How does a small protein cover a greasy surface while accommodating the charges around it? That is the problem posed by this site on 50S ribosomal protein L29 from Gluconobacter, whose helices display hydrophobic side chains alongside glutamates and arginines.

Target sequence: MMSRELKELETARSEMREVRDFLKRADVKAALSGLNSDALFEVTFRASRSIVRINNVIERQQQLETA

Starting design, an 85-residue helical minibinder: PESIAEILEKAAKEGEGRAAAVANELIADAQAAGPEDDEKDIDALVTVLEALKIISKSEEPREKVEKFVKKFLAYKALLKKMRKS

The predicted pose of the binder on its target:
């Protein structure tokens, strides 16, 4: 059974993955590339990194709640 | 703190080499950072999403941005709550 905090964290992870996929869309890439292609790469990388960090927070929270 | 749009605009004005240098510095800072730098990553993503909303001509991307921004603000609040405990 998952706590409210864990459910909220898993929802955030799922939604960050949706943002990462949204940033990969051709129309979104075109709009951001009009500003700066390096910034598109940076934001996409930050979204991916945030997913990794959310997963680490989830793992720590699971350990706290089972210990 | 500077928004992602401001960072992008400055890098574009200063050329490709400056943009790459800014990107590398941001990556290094994020790799070295603790939990409050997750909040910086979220703020940067929200900034890009807001810029997309401004420049998008289609209703569907704008609707997605509004949804995502609300969810990320909720996640940021959750992180702050967990840090206090």
């Amino acid at each position: 059974m998952m706590s409210r905090e864990l459910k909220e964290l898993e929802t955030a992870r799922s939604e960050m993955r949706e943002v990462r996929d949204f940033l990969k869309r051709a129309d979104v890439k075109a709009a951001l590339s009009g500003l700066n292609s390096d910034a598109l790469f940076e934001v996409t990388f930050r979204a991916s990194r945030s997913i990794v960090r959310i997963n680490n927070v989830i793992e720590r929270q699971q350990q706290l709640e089972t210990a | 703190p500077e928004s992602i749009a401001e960072i992008l605009e400055k890098a574009a004005k200063e050329g490709e080499g400056r943009a790459a240098a800014v990107a590398n510095e941001l990556i290094a800072d994020a790799q070295a950072a603790g939990p409050e730098d997750d909040e910086k990553d979220i703020d940067a993503l929200v900034t890009v999403l807001e810029a997309l909303k401004i420049i998008s001509k289609s209703e569907e991307p704008r609707e997605k941005v509004e949804k995502f921004v609300k969810k990320f603000l909720a996640y940021k609040a959750l992180l702050k709550k967990m840090r206090k405990s």

At the start, binder helices 3 and 4 lie against target residues including Met16, Val19, Phe22 and Val43, while acidic binder residues pair with target Arg25, Arg46, Arg49 and Arg53. All structures and binding outcomes here come from a predictive model, not from measurement. Each round makes one or more substitutions in the best design so far and is compared with it.

## Round 1

Problem: What happens with A12V in binder helix 1, A44R in helix 3 and E60N in helix 4?

Solution: Predicted affinity decreases, and the starting design stays. The variant cannot be placed reliably. Originally, binder Ala12 has no steady contact, Ala44 rests against target Arg46, and binder Glu60 pairs with target Arg25. Charge repulsion at position 44 or a lost salt bridge could be responsible.

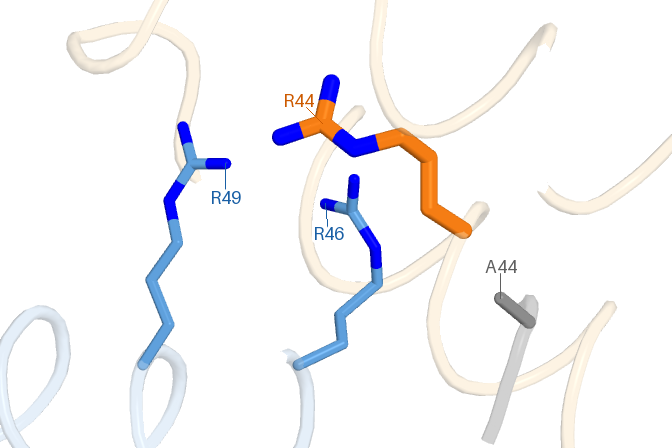
A44R, with the old side chain in gray, the new one in orange, and target Arg46 and Arg49 in blue. These views use one predicted model apiece and draw its polar contacts as dashes; the text goes by what most predictions agree on, which may be fewer bonds.

## Round 2

Problem: How does Q31L, in binder helix 2, fare?

Solution: Predicted affinity increases greatly, and Q31L is carried forward. Binder Gln31 has no steady partner, whereas Leu31 nestles against target Ala39, Glu42 and Arg46 and makes a backbone hydrogen bond to that arginine. Leucine probably suits the alanine and the carbon stems of the charged side chains. The binder also shifts, bringing its Asn24 to target Asn36 and its Ile27 to target Leu35.

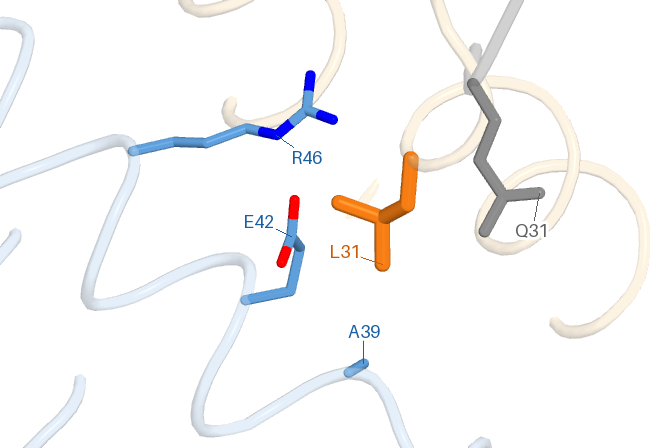
Q31L beside target Ala39, Glu42 and Arg46, with the old binder laid onto the new pose.

## Round 3

Problem: What follows from combining L31Y in helix 2, L49Y in helix 3 and M82S in helix 4?

Solution: The variant scores far below the best design so far and is set aside. Its placement is uncertain. All the replaced residues make nonpolar contacts: binder Leu31 around target Ala39, Leu49 with target Phe22, and Met82 with target Leu9 and Val57. Changing their shape and polarity may spoil that fit, though the effects cannot be separated.

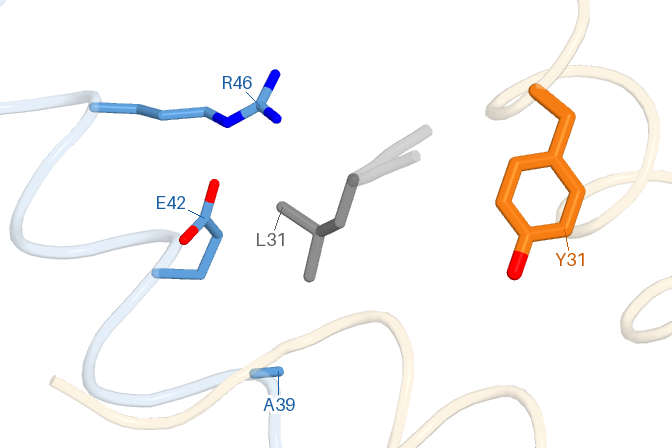
L31Y near target Ala39, Glu42 and Arg46, with the variant laid onto the earlier pose.

## Round 4

Problem: E60D shortens an acidic side chain in helix 4. What is the effect?

Solution: It is predicted to destabilize the complex greatly, so Glu60 stays. Binder Glu60 forms a salt bridge with target Arg25, but Asp60 finds no steady partner here. The binder shifts, losing helix 2 contacts with target Leu35 and Asn36. The longer glutamate may allow both regions to engage at once.

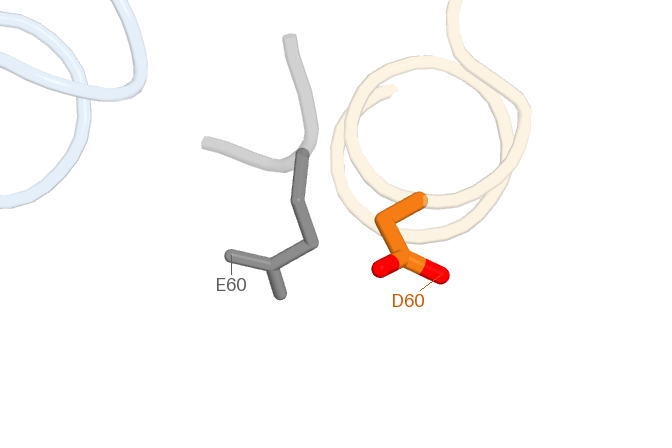
E60D, with the old binder laid onto the new pose and no target residue close enough to draw.

## Round 5

Problem: What if E60D comes with I27N in helix 2 and L78F in helix 4?

Solution: Predicted affinity decreases sharply, and none is kept. In a shifted pose, binder Asp60 does reach target Arg25, so aspartate can form the bridge. Binder residue 27, however, leaves target Leu35 and Asn36 and only grazes Val52 and Asn56. Binder Phe78 retains target Glu8 and Leu9 and adds Glu5. The displacement of helix 2 may be the main cost.

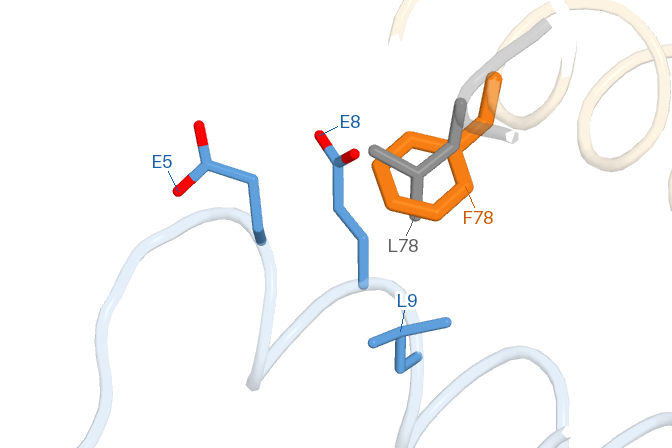
L78F beside target Glu5, Glu8 and Leu9.

## Round 6

Problem: L31D puts a negative charge in helix 2. How does it compare?

Solution: It is expected to hurt greatly, and Leu31 stays. Binder Asp31 gives up leucine's contacts with target Ala39, Glu42 and Arg46, and hydrogen bonds to target Asn56 as the pose changes. A carboxylate presumably fits poorly on a nonpolar patch beside a glutamate, even with an arginine nearby.

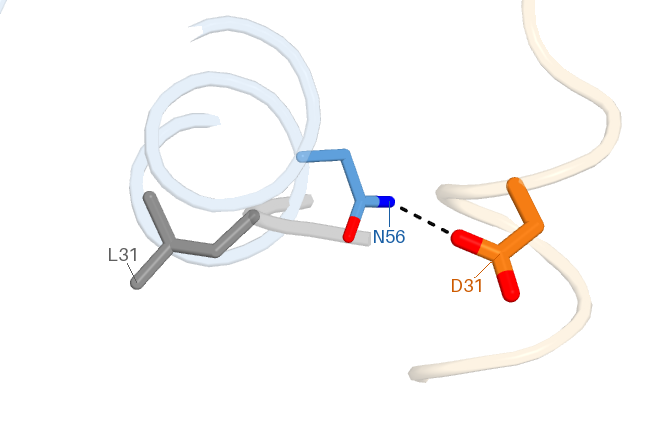
L31D and target Asn56, with the old binder laid onto the new pose.

## Round 7

Problem: What does L31W, an aromatic substitution at the same position, do?

Solution: It scores below the leucine design and is dropped. Binder Trp31 still meets target Glu42 and Arg46, but loses Ala39 and the backbone hydrogen bond. Binder Ile27 also parts from target Leu35 and Asn36. Shape appears to matter here as well as hydrophobicity.

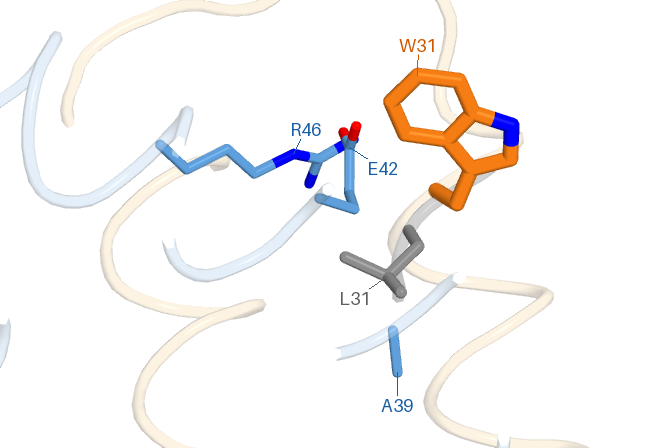
L31W with target Ala39, Glu42 and Arg46.

## Round 8

Problem: How do I27F in helix 2 and L45K and L49M in helix 3 fare together?

Solution: Predicted affinity decreases steeply, and the set is discarded. No dependable arrangement emerges. Beforehand, binder Leu45 sits among target Met16, Val43 and Ala47, where burying lysine's charge would probably be costly. The other substitutions could also disturb contacts, those of binder Ile27 with target Leu35 and Asn36 and of binder Leu49 with target Phe22.

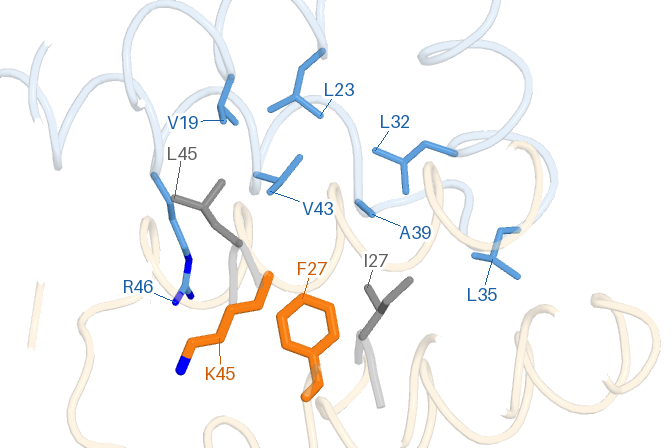
L45K and I27F laid onto the earlier pose, among target residues including Leu35, Val43 and Arg46.

## Round 9

Problem: What is the result of A44S in helix 3 with K64R and L78I in helix 4?

Solution: Together they are expected to hurt substantially and are not kept. Local contacts explain little. Binder residue 44 brushes target Val43 instead of Arg46, residue 64 stays on target Phe22 near Arg25, and residue 78 stays on target Glu8 and Leu9. Elsewhere, binder Asn24 loses a hydrogen bond and Ile27 its packing at the target loop, which may contribute.

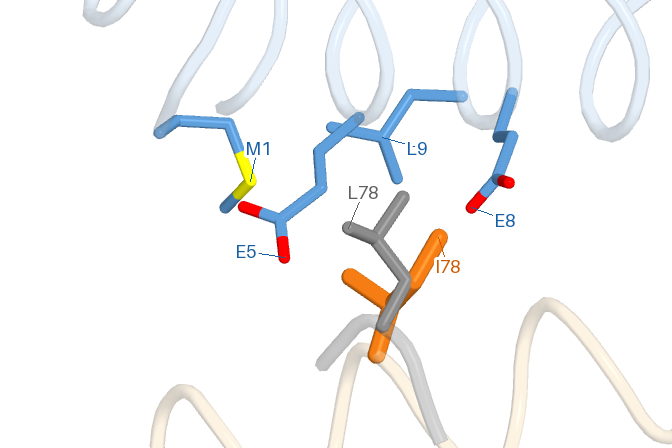
L78I with target Met1, Glu5, Glu8 and Leu9.

## Round 10

Problem: What comes of N24L, D41W and F68K, in helices 2, 3 and 4 respectively?

Solution: The variant scores far below the best design so far, which stands. The new contacts cannot be assigned with confidence. The substitutions remove binder Asn24's amide from target Asn36, Asp41's charge from the target arginines, and Phe68's ring from target Glu18, Val19 and Phe22. Their separate costs are unknown.

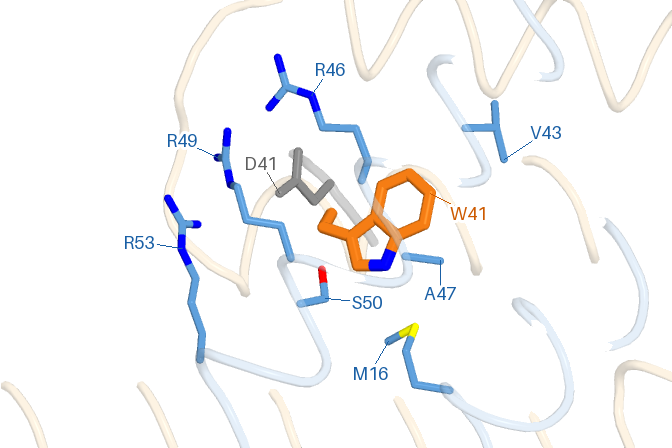
D41W among target residues including Arg46, Arg49 and Arg53.

## Round 11

Problem: Y75F removes a hydroxyl group in helix 4. How does the prediction respond?

Solution: Predicted affinity decreases greatly, so Tyr75 stays. Both rings lie against target Ala12 and Ile54, and the contacts do not explain the difference. The hydroxyl seems to matter, although no hydrogen bond partner is evident.

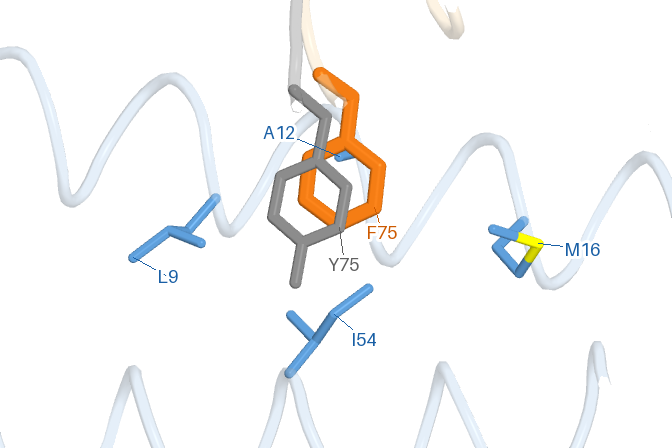
Y75F with target Leu9, Ala12, Met16 and Ile54.

## Round 12

Problem: D41S removes a charge from helix 3. What happens?

Solution: Predicted affinity is essentially unchanged, and the substitution is not adopted. Binder Ser41 still touches target Arg46 but lacks aspartate's salt bridges to Arg46, Arg49 and Arg53. Helix 2 meanwhile trades some target loop contacts for others. The bridges may bring little net benefit, since pairing charges means stripping water from them.

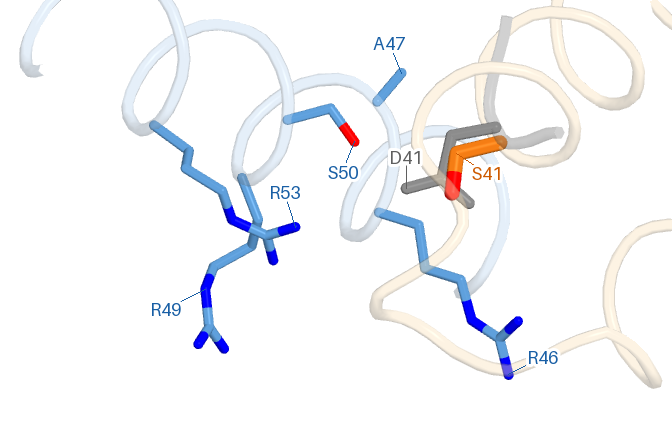
D41S near target Arg46, Arg49, Ser50 and Arg53.

## Round 13

Problem: F72L exchanges a ring for a branched side chain in helix 4. What is the outcome?

Solution: It is predicted to stabilize the complex and is carried forward. Binder Leu72 touches target Met16 and Val19, as phenylalanine does. New contacts appear elsewhere: binder Leu52 with target Val28, binder Tyr75 with target Met16, and a salt bridge from binder Lys71 to target Glu18. The smaller side chain may let its neighbours settle closer.

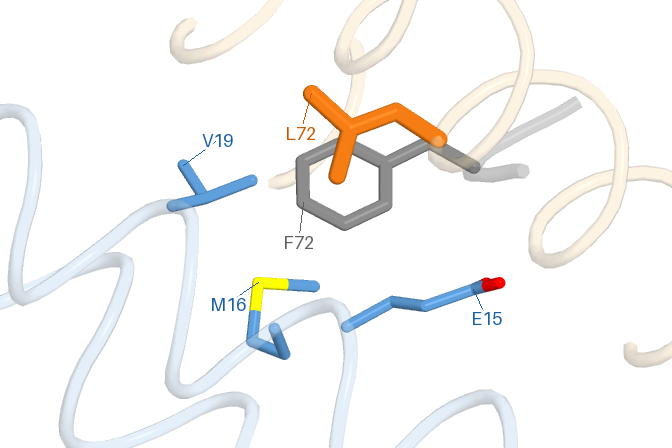
F72L beside target Glu15, Met16 and Val19.

## Round 14

Problem: How does L31Y in helix 2 fare as the only substitution?

Solution: It scores far below the best design so far, and leucine remains. Binder Tyr31 makes no lasting contact, forfeiting target Ala39, Glu42 and Arg46. Size alone is an unlikely explanation, since the larger tryptophan retains part of this patch in round 7. The position seems to prefer an aliphatic side chain.

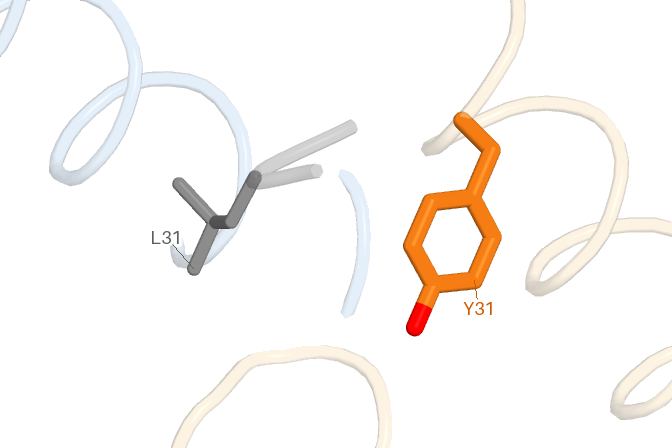
L31Y, with the old binder laid onto the new pose and no target residue near enough to show.

## Round 15

Problem: What do A30E in helix 2 and Y75L and K81N in helix 4 do together?

Solution: They are expected to hurt and are left behind. Binder Leu75 keeps target Ile54 but loses Ala12 and Met16. Binder Glu30 only skims target Arg46, where alanine makes a backbone hydrogen bond, and binder Asn81 loses lysine's faint touch on target Glu8. Reduced coverage at position 75 is one plausible cause.

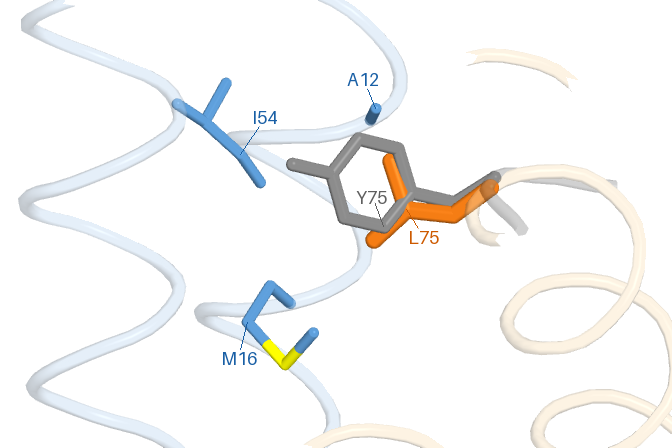
Y75L with target Ala12, Met16 and Ile54.

## Round 16

Problem: What is the effect of E36Y and D37L in a binder loop, plus F68D in helix 4?

Solution: The combination is predicted to destabilize the complex severely and is rejected. The pose shifts, and both loop positions lose touch with target Arg53, ending binder Glu36's salt bridge. Binder Asp68 retains target Val19 but loses Glu18 and Phe22. Lost packing and repulsion from that glutamate may both contribute.

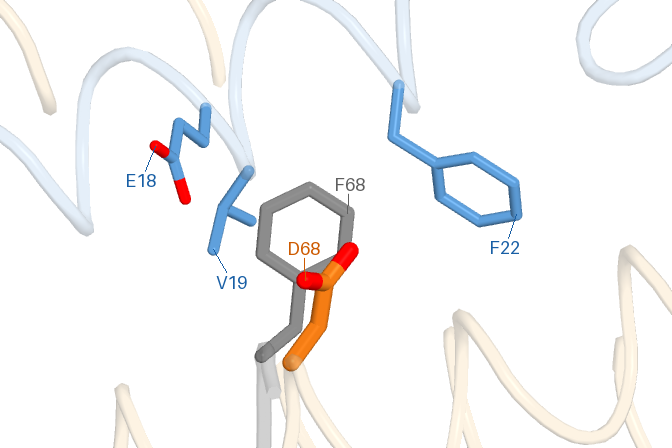
F68D with target Glu18, Val19 and Phe22.

## Round 17

Problem: What follows from D41L in helix 3 with V65A and F68Y in helix 4?

Solution: Predicted affinity increases, and all three are carried forward. Binder Tyr68 preserves the ring's contacts with target Glu18, Val19 and Phe22 and adds a hydrogen bond to Glu18. Binder Leu41 lies against target Arg46 without the former salt bridges, while binder Ala65 has less contact with target Phe22 than valine does. Binder Asp38 also gains a hydrogen bond to target Ser50. The new bonds may outweigh the losses, but no single substitution can be credited.

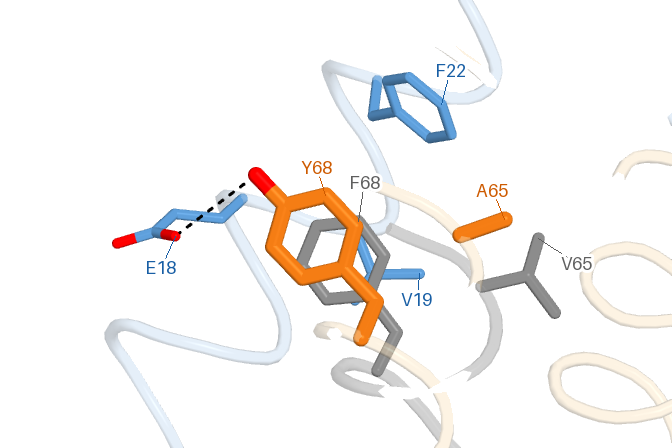
F68Y and V65A beside target Glu18, Val19 and Phe22.

## Round 18

Problem: What does A44S in helix 3 do by itself?

Solution: It scores about level with the best design so far, so Ala44 stays. Either side chain only grazes target Val43, suggesting that a small residue here has little influence.

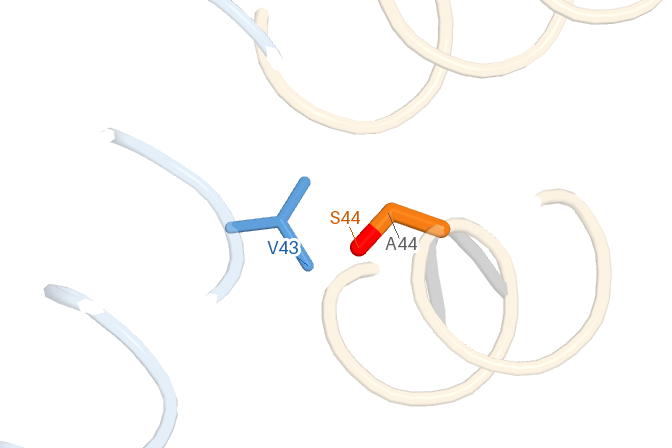
A44S near target Val43.

## What the predictions favor

The best design overall comes from round 17. It carries Q31L, D41L, V65A, F68Y and F72L, scores far above the start, and has a confidently predicted interface.

Final sequence: PESIAEILEKAAKEGEGRAAAVANELIADALAAGPEDDEKLIDALVTVLEALKIISKSEEPREKAEKYVKKLLAYKALLKKMRKS

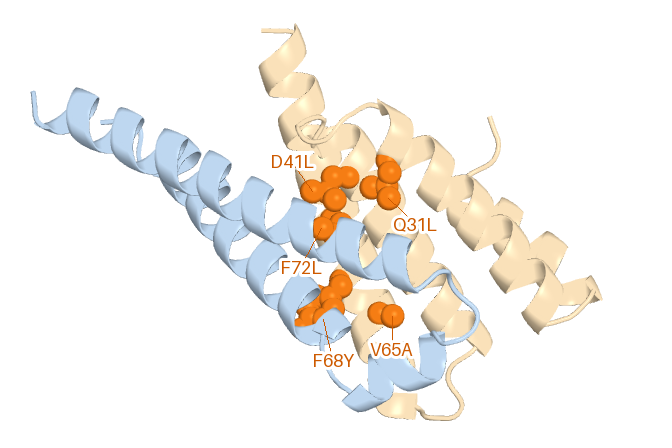
The final complex, with the target in pale blue, the binder in pale orange and side chains that differ from the start as orange spheres.

The predictions favor an aliphatic centre. Binder Leu31, against target Ala39, Glu42, Val43 and Arg46, outscores every alternative tried, and leucine is preferred to phenylalanine at position 72. Binder Leu45, Val48, Leu49 and Leu52 cover the target's hydrophobic face, although none is tested alone.

Along helix 4, the predictions favor Tyr75 over target Ala12, Met16 and Ile54. Less certainly, they favor binder Tyr68, which combines ring packing with a hydrogen bond to target Glu18. At the edges, they favor binder Glu60 opposite target Arg25, and the best design keeps binder Asn24 at the target loop and Asp38 beside target Ser50 and Arg53. Position 41 needs no charge, despite the arginines around it.

The substitutions to avoid, by these predictions, are polar or aromatic residues at binder position 31, a shorter acid at 60, removal of the hydroxyl at 75 and, on the weaker evidence of combined substitutions, charges at 45 or 68.